# Substitutions in a nanobody against HigA

The nanobody covers a mostly helical surface of the HigA family addiction module antidote protein, where an acidic stretch lies beside aromatic and aliphatic side chains and a loop near the N-terminus. However plausible they seem, the structures and binding effects described here are computed, not measured.

Target sequence: MLQHAAHPGEVLKDELEELGITPTELARQIDVPANRMSQIIQGKRSITGDTALRLGHWFKTDPQFWMNLQAQFDLVAAQETAGETIQALPTRPTEQGASTQPR

Starting nanobody: QVQLVESGGGLVQPGGSLRLSCAASGFSIARSLMTWVRQAPGKGPEWIAVIDPLGNTKRTDSTKGRFTISRDNAKNTLYLQMTSLKPEDTALYYCAKLSMLTNRIRSRGPGTQVTVSS

In silico complex, binder last:
């Protein structure tokens, strides 16, 4: 069962508050538009690979951290929106003999 | 302001169980990297378990699967379920909020004492 995942922007907001740095100042330092940063912080905009790389460089951390948060948020959001509909769709047919050695 | 308050400690016999609670205020545990740490007298701190915003958990091998971290996001409360307690588990247990980027402790509670003795 998927749990509610925080938007990556909420996590970023918490980190910036701890450091005492405004989202506007971070946006300036990583060369992204301030409006884009604000939308990410508000949870209105996804973190892309480009933004994840810029954040990773600035924070001196693995940019994969941000992409993992975004991926999980996207899956949880999609489950909440369309999960029952998707559950009703067909799955790939089982091939003849493919499960002759089940585990 | 960020605040963490642990409870549920006490004296327990070997083999017993306890559930520790950590009530958080001033921030959301659902969006935070949270951990339980213990410190026995005369020893350094030892991380026990961690839970991230996605609900993924990891725990130290030294407790051999006897301790389980969990949370209730609606109550903003972190838990540590301890079972099969041994005298070597005697320690001050505290919860902490970690930086997701550096894993350093940002905030911690005062702790709750767990004493395992016959």
């Amino acid at each position: 069962m998927l749990q509610h995942a925080a938007h990556p922007g909420e996590v970023l907001k918490d980190e910036l508050e701890e450091l005492g740095i405004t989202p506007t100042e971070l946006a300036r330092q990583i060369d992204v538009p301030a409006n884009r940063m604000s939308q990410i912080i508000q949870g209105k905009r996804s973190i892309t690979g480009d933004t994840a790389l810029r954040l990773g460089h600035w924070f001196k951390t693995d940019p994969q951290f941000w992409m993992n948060l975004q991926a999980q948020f996207d899956l949880v959001a999609a489950q909440e929106t369309a999960g029952e509909t998707i559950q009703a769709l067909p799955t790939r047919p089982t091939e003849q003999g493919a499960s002759t050695q089940p585990r | 302001q960020v605040q963490l308050v642990e409870s549920g400690g006490g004296l327990v016999q070997p083999g017993g169980s306890l559930r520790l609670s950590c009530a958080a205020s001033g921030f959301s545990i659902a969006r935070s990297l949270m951990t339980w740490v213990r410190q026995a007298p005369g020893k350094g701190p030892e991380w026990i378990a961690v839970i991230d915003p996605l609900g993924n958990t990891k725990r130290t091998d030294s407790t051999k699967g006897r301790f389980t971290i969990s949370r209730d996001n609606a109550k903003n409360t972190l838990y540590l379920q301890m079972t099969s307690l041994k005298p070597e588990d005697t320690a001050l247990y505290y919860c902490a909020k970690l930086s997701m980027l550096t894993n350093r402790i940002r905030s911690r509670g005062p702790g709750t004492q767990v004493t395992v003795s016959s």

Numbering runs sequentially along each chain rather than by an antibody scheme. Each candidate makes one substitution in the working design, the best so far, and is compared with it.

## R31->F

What happens when phenylalanine replaces this CDR1 arginine?

Prediction: The candidate ranks about the same and is not kept. Phenylalanine gives up the salt bridge to target E10 but still lies against A6 and E10, and also reaches V11. The added nonpolar contact may offset the lost charge pair.

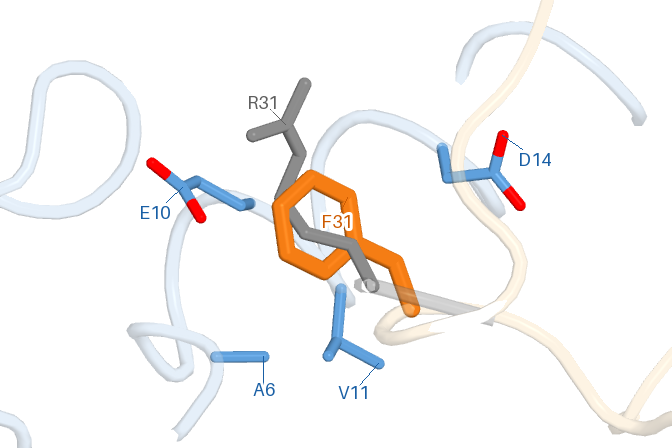
R31->F near target A6, E10, V11 and D14, with the old side chain gray, the new one orange and target residues blue. Only one of the repeated predictions is pictured each time, with dashes for its possible hydrogen bonds; a bond that most other predictions lack is treated as absent in the text.

## L54->V

How does the shorter valine compare with leucine in CDR2?

Prediction: It ranks worse, so leucine stays. Leucine rests against target L69 and Q72. Valine may fall short of them, though the model cannot place this candidate reliably.

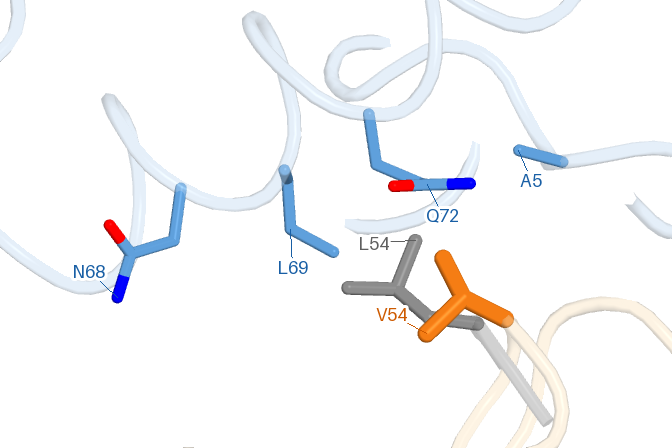
L54->V laid onto the earlier design's pose, near target A5, N68, L69 and Q72.

## R31->M

What does a flexible, uncharged methionine do in CDR1?

Prediction: The ranking hardly moves, and arginine remains. Like phenylalanine, methionine touches target A6, E10 and V11 without a salt bridge, suggesting that the positive charge is dispensable.

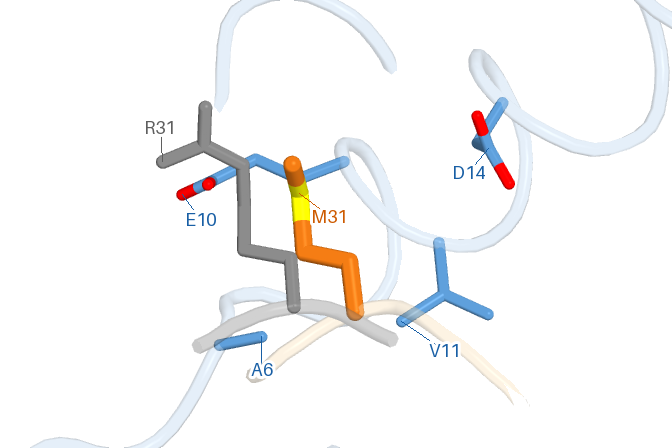
R31->M beside target A6, E10, V11 and D14.

## L101->W

How does the design respond to a bulky tryptophan in CDR3?

Prediction: It ranks better, and W101 enters the working design. Tryptophan keeps leucine's contacts with target E15, F59 and T61 and extends to W66, so its broad ring probably fills this aromatic patch more fully. Elsewhere, binder R31 switches its salt bridge from target E10 to D14, while binder L54 gains target F65 and trades packing against Q72 for a backbone hydrogen bond.

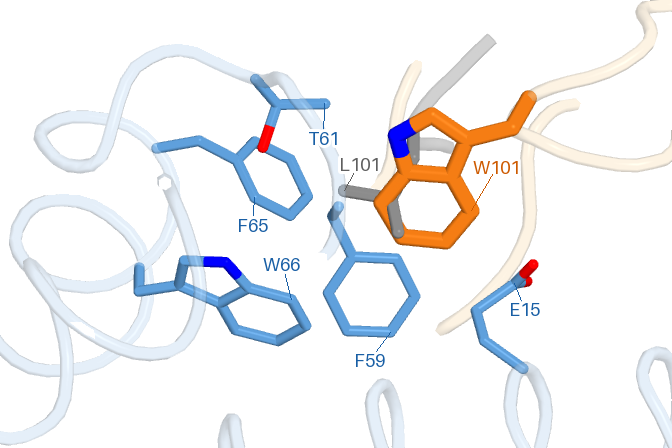
L101->W among target E15, F59, T61, F65 and W66.

## A30->I

What follows from enlarging this CDR1 alanine to isoleucine?

Prediction: The two are about level by the score, so alanine stays. Alanine only grazes target H4 and A6, whereas isoleucine settles against H4 and A5. That gain may be cancelled as binder framework residues R71 and N73 lose hydrogen bonds to the same loop.

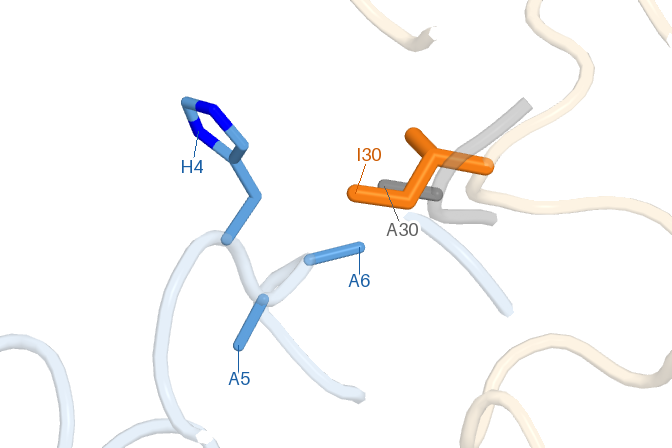
A30->I beside target H4, A5 and A6.

## L54->Y

How does tyrosine fare in place of the CDR2 leucine?

Prediction: By the model, it is far less likely to bind and is dropped. Leucine nestles against target F65, N68 and L69. A large, rigid ring may not fit there, but no dependable pose confirms this.

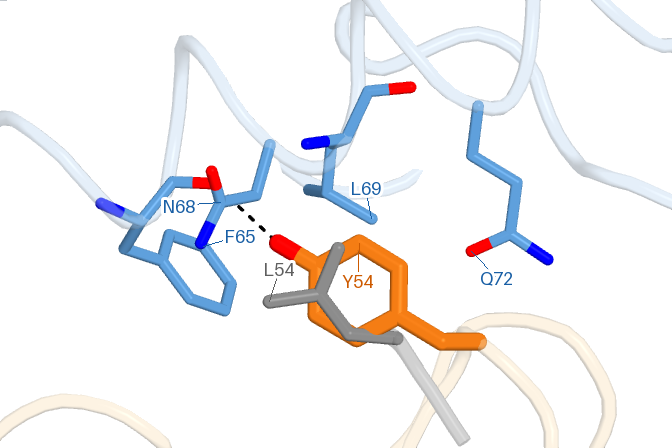
L54->Y near target F65, N68, L69 and Q72.

## A30->M

What does an unbranched methionine do at binder position 30?

Prediction: It ranks much like alanine, which is retained. Methionine turns a light touch into packing along target H4, A5 and A6, but binder R71 and N73 lose their backbone hydrogen bonds to target Q3. The effects appear to balance.

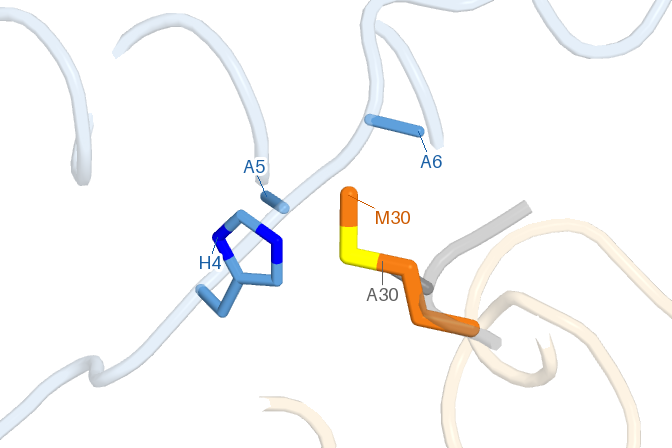
A30->M alongside target H4, A5 and A6.

## R31->D

What is the effect of reversing this charge in CDR1?

Prediction: The candidate is superior by the score and becomes the working design. Arginine's salt bridge to target D14 goes, while aspartate hydrogen-bonds to the backbone of target H7 and contacts E10 and V11. Target D14 now pairs with binder K97, and its backbone accepts a hydrogen bond from binder R106. These gains may outweigh placing a negative charge near target E10.

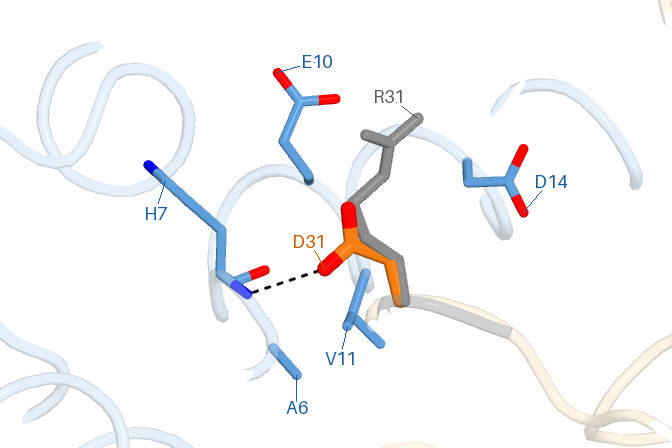
R31->D with target A6, H7, E10, V11 and D14.

## D31->E

Does lengthening that acid by one carbon matter?

Prediction: The ranking is essentially unchanged, so aspartate stays. Glutamate still meets target E10 and V11, but loses the H7 bond and brings its charge near D14 as well as E10. Restored backbone bonds from the binder framework to target Q3 may compensate.

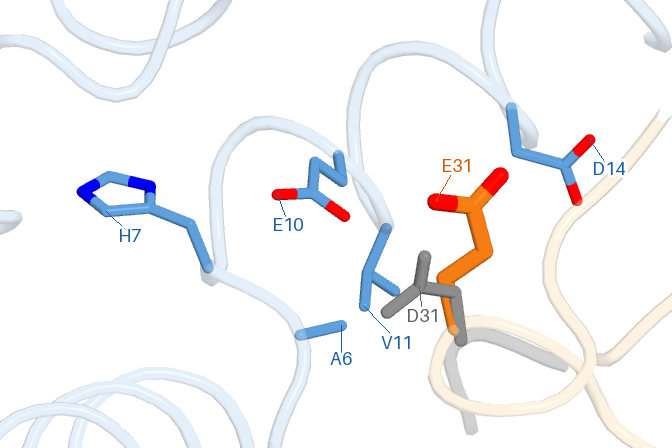
D31->E with target A6, H7, E10, V11 and D14.

## S99->H

How does histidine compare with this small CDR3 serine?

Prediction: It ranks far worse and is set aside. Both residues contact target E18, so the local contacts do not explain the fall. Binder D31 and L54 lose their hydrogen bonds to target H7 and Q72, hinting that the ring shifts the whole nanobody.

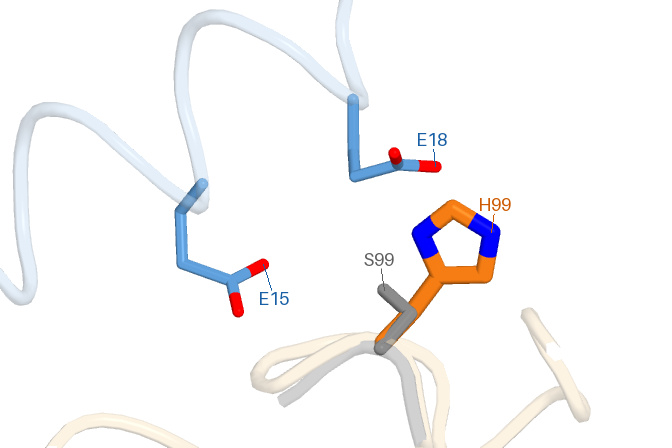
S99->H beside target E15 and E18.

## R106->Y

What happens when tyrosine replaces this CDR3 arginine?

Prediction: The result is far inferior by the score, and arginine stays. Arginine forms salt bridges with target D14, E15 and E18 and bonds to the D14 backbone, while tyrosine merely leans on E18. Binder M100 also loses its backbone bond to target E15. A neutral ring presumably cannot replace a positive charge amid these acids.

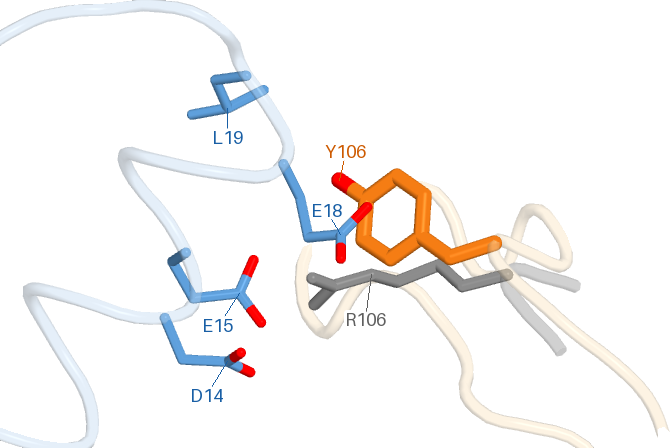
R106->Y near target D14, E15, E18 and L19.

## L54->A

What comes of trimming the CDR2 leucine to alanine?

Prediction: The candidate ranks far worse and is discarded. Leucine spans target F65, N68, L69 and Q72, a surface that a methyl group probably cannot cover. The new contacts are unknown because the pose is uncertain.

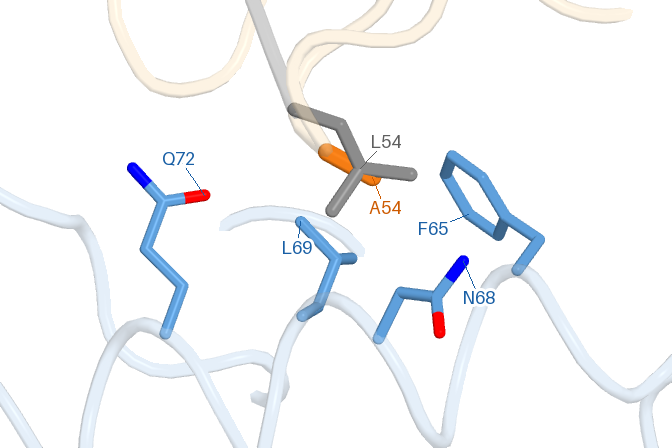
L54->A near target F65, N68, L69 and Q72.

## P53->I

How does exchanging the CDR2 proline for isoleucine turn out?

Prediction: Binding becomes far less likely by the model, so proline remains. Proline touches target V11, and its ring restricts the backbone, perhaps positioning neighbouring binder L54. The isoleucine candidate yields no trustworthy pose for checking that idea.

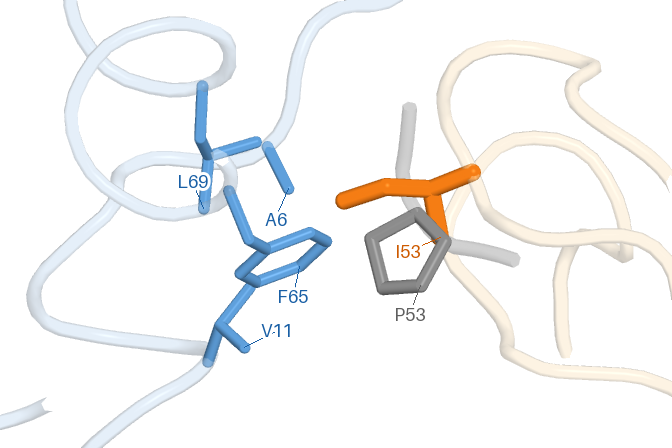
P53->I among target A6, V11, F65 and L69.

## R106->S

What does a small, polar serine do at binder position 106?

Prediction: It ranks far worse and is not adopted. Serine only brushes target E18, and the salt bridges to D14, E15 and E18 vanish. Together with the tyrosine result, this suggests that arginine's charge and reach matter here.

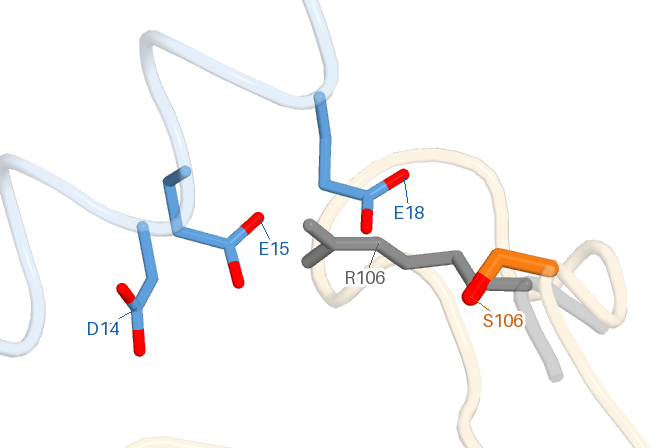
R106->S beside target D14, E15 and E18.

## L54->D

How does aspartate, branched like leucine but charged, fare in CDR2?

Prediction: By the score it is far inferior, and leucine is kept. Leucine's neighbours include the nonpolar target F65 and L69, against which a carboxylate would probably be costly to bury. The model settles on no reliable arrangement for this candidate.

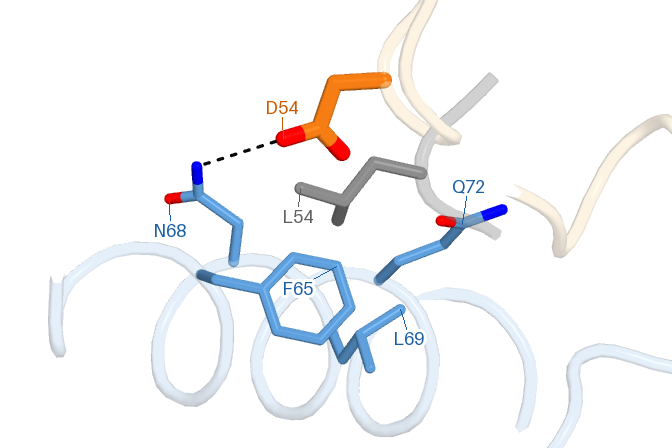
L54->D near target F65, N68, L69 and Q72.

## D31->S

What happens when the CDR1 aspartate becomes serine?

Prediction: The model finds it more likely to bind, and S31 joins the working design. Serine loses the bond to target H7 but keeps contact with E10 and V11, and relief from repulsion by E10 may explain the gain. Binder N73 also gains hydrogen bonds to target Q3, while the backbone bond to target Q72 passes from binder L54 to P53.

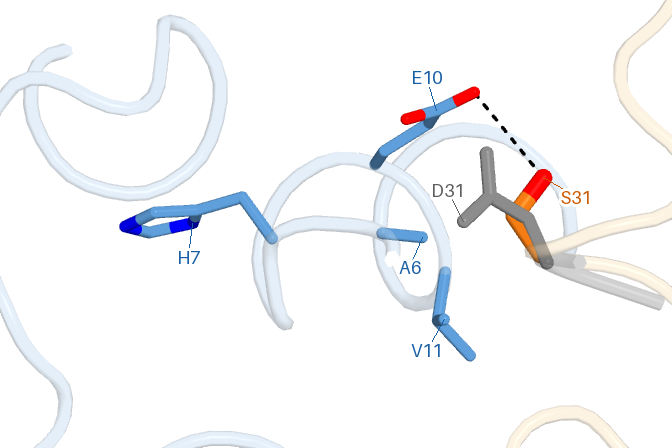
D31->S with target A6, H7, E10 and V11.

## A30->I

How does isoleucine fare here with serine now next door?

Prediction: This time it ranks worse, so alanine stays. Isoleucine presses more closely on target H4, A5 and A6, but binder N73 loses its hydrogen bonds to target Q3. Those bonds arrived with binder S31, which may be why a previously neutral substitution now carries a cost.

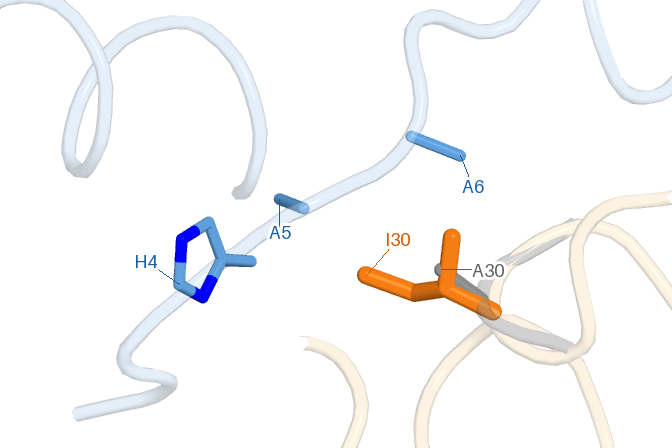
A30->I alongside target H4, A5 and A6.

## S28->R

What does a long, positive arginine do at this CDR1 position?

Prediction: It ranks about the same and is not carried forward. Serine scarcely reaches target E10, whereas arginine forms a salt bridge with it and bonds to the H4 backbone. Binder N73 loses a hydrogen bond to target Q3, which, with the cost of ordering a flexible side chain, may erase the benefit.

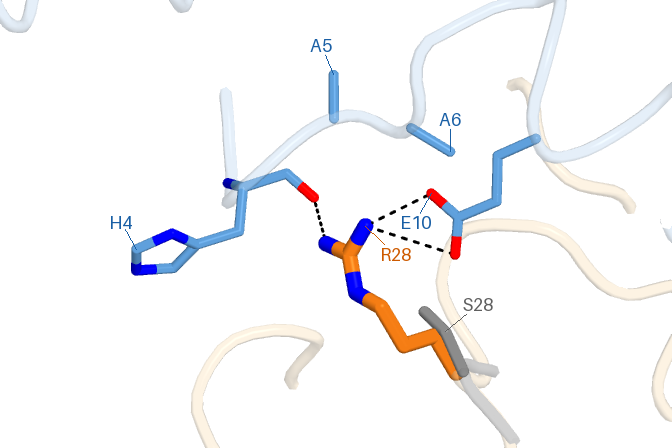
S28->R near target H4, A5, A6 and E10.

## M100->N

How does polar asparagine compare with this CDR3 methionine?

Prediction: It is inferior by the score, and methionine remains. Methionine lies against target E15 and F65, with a backbone bond to E15. Asparagine hydrogen-bonds to E15 but loses F65, and binder R106 loses its salt bridge to target E15 and its bond to the D14 backbone. Both the lost packing and these knock-on changes may contribute.

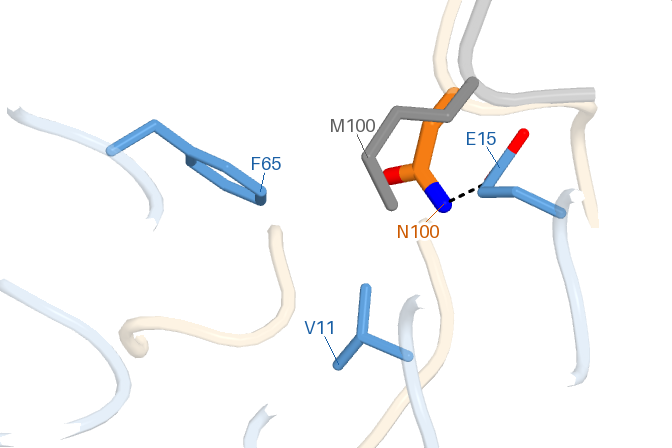
M100->N beside target V11, E15 and F65.

## L101->W/R31->S

The best design overall carries L101->W/R31->S, with serine reached by way of aspartate. It ranks far better than the start, and its interface is predicted with moderate confidence.

Final nanobody: QVQLVESGGGLVQPGGSLRLSCAASGFSIASSLMTWVRQAPGKGPEWIAVIDPLGNTKRTDSTKGRFTISRDNAKNTLYLQMTSLKPEDTALYYCAKLSMWTNRIRSRGPGTQVTVSS

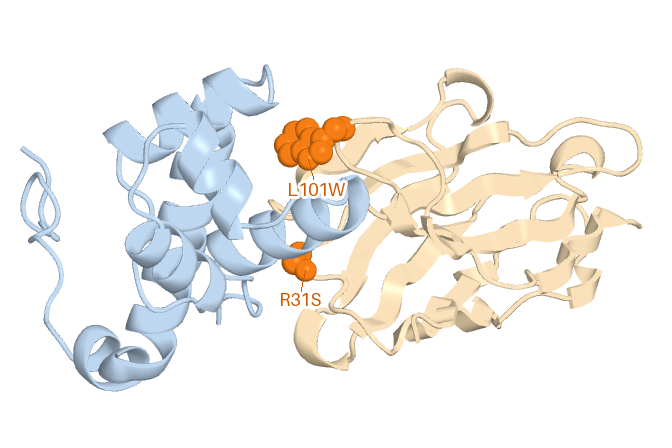
The whole final complex, with the target pale blue, the binder pale orange, and binder S31 and W101 as orange spheres.

## What this target wants from a binder

The predictions favor nonpolar packing beside a well-placed positive charge. In CDR3, that means tryptophan at 101 against target L19, F59, T61 and W66, and methionine at 100 against target F65. Arginine at 106 serves the target acids D14, E15 and E18, supported by binder K97. In CDR2, proline at 53 and leucine at 54 are preferred, the leucine fitting against target F65, N68 and L69. At binder position 31, small, neutral serine ranks best, and framework N73 holds the target's N-terminal loop through hydrogen bonds.

The predictions argue against smaller, aromatic or acidic replacements at binder position 54, neutral ones at 106, isoleucine at 53, histidine at 99 and asparagine at 100. Larger side chains at 28 and 30 bring no predicted gain, apparently because their new contacts come at the expense of framework hydrogen bonds.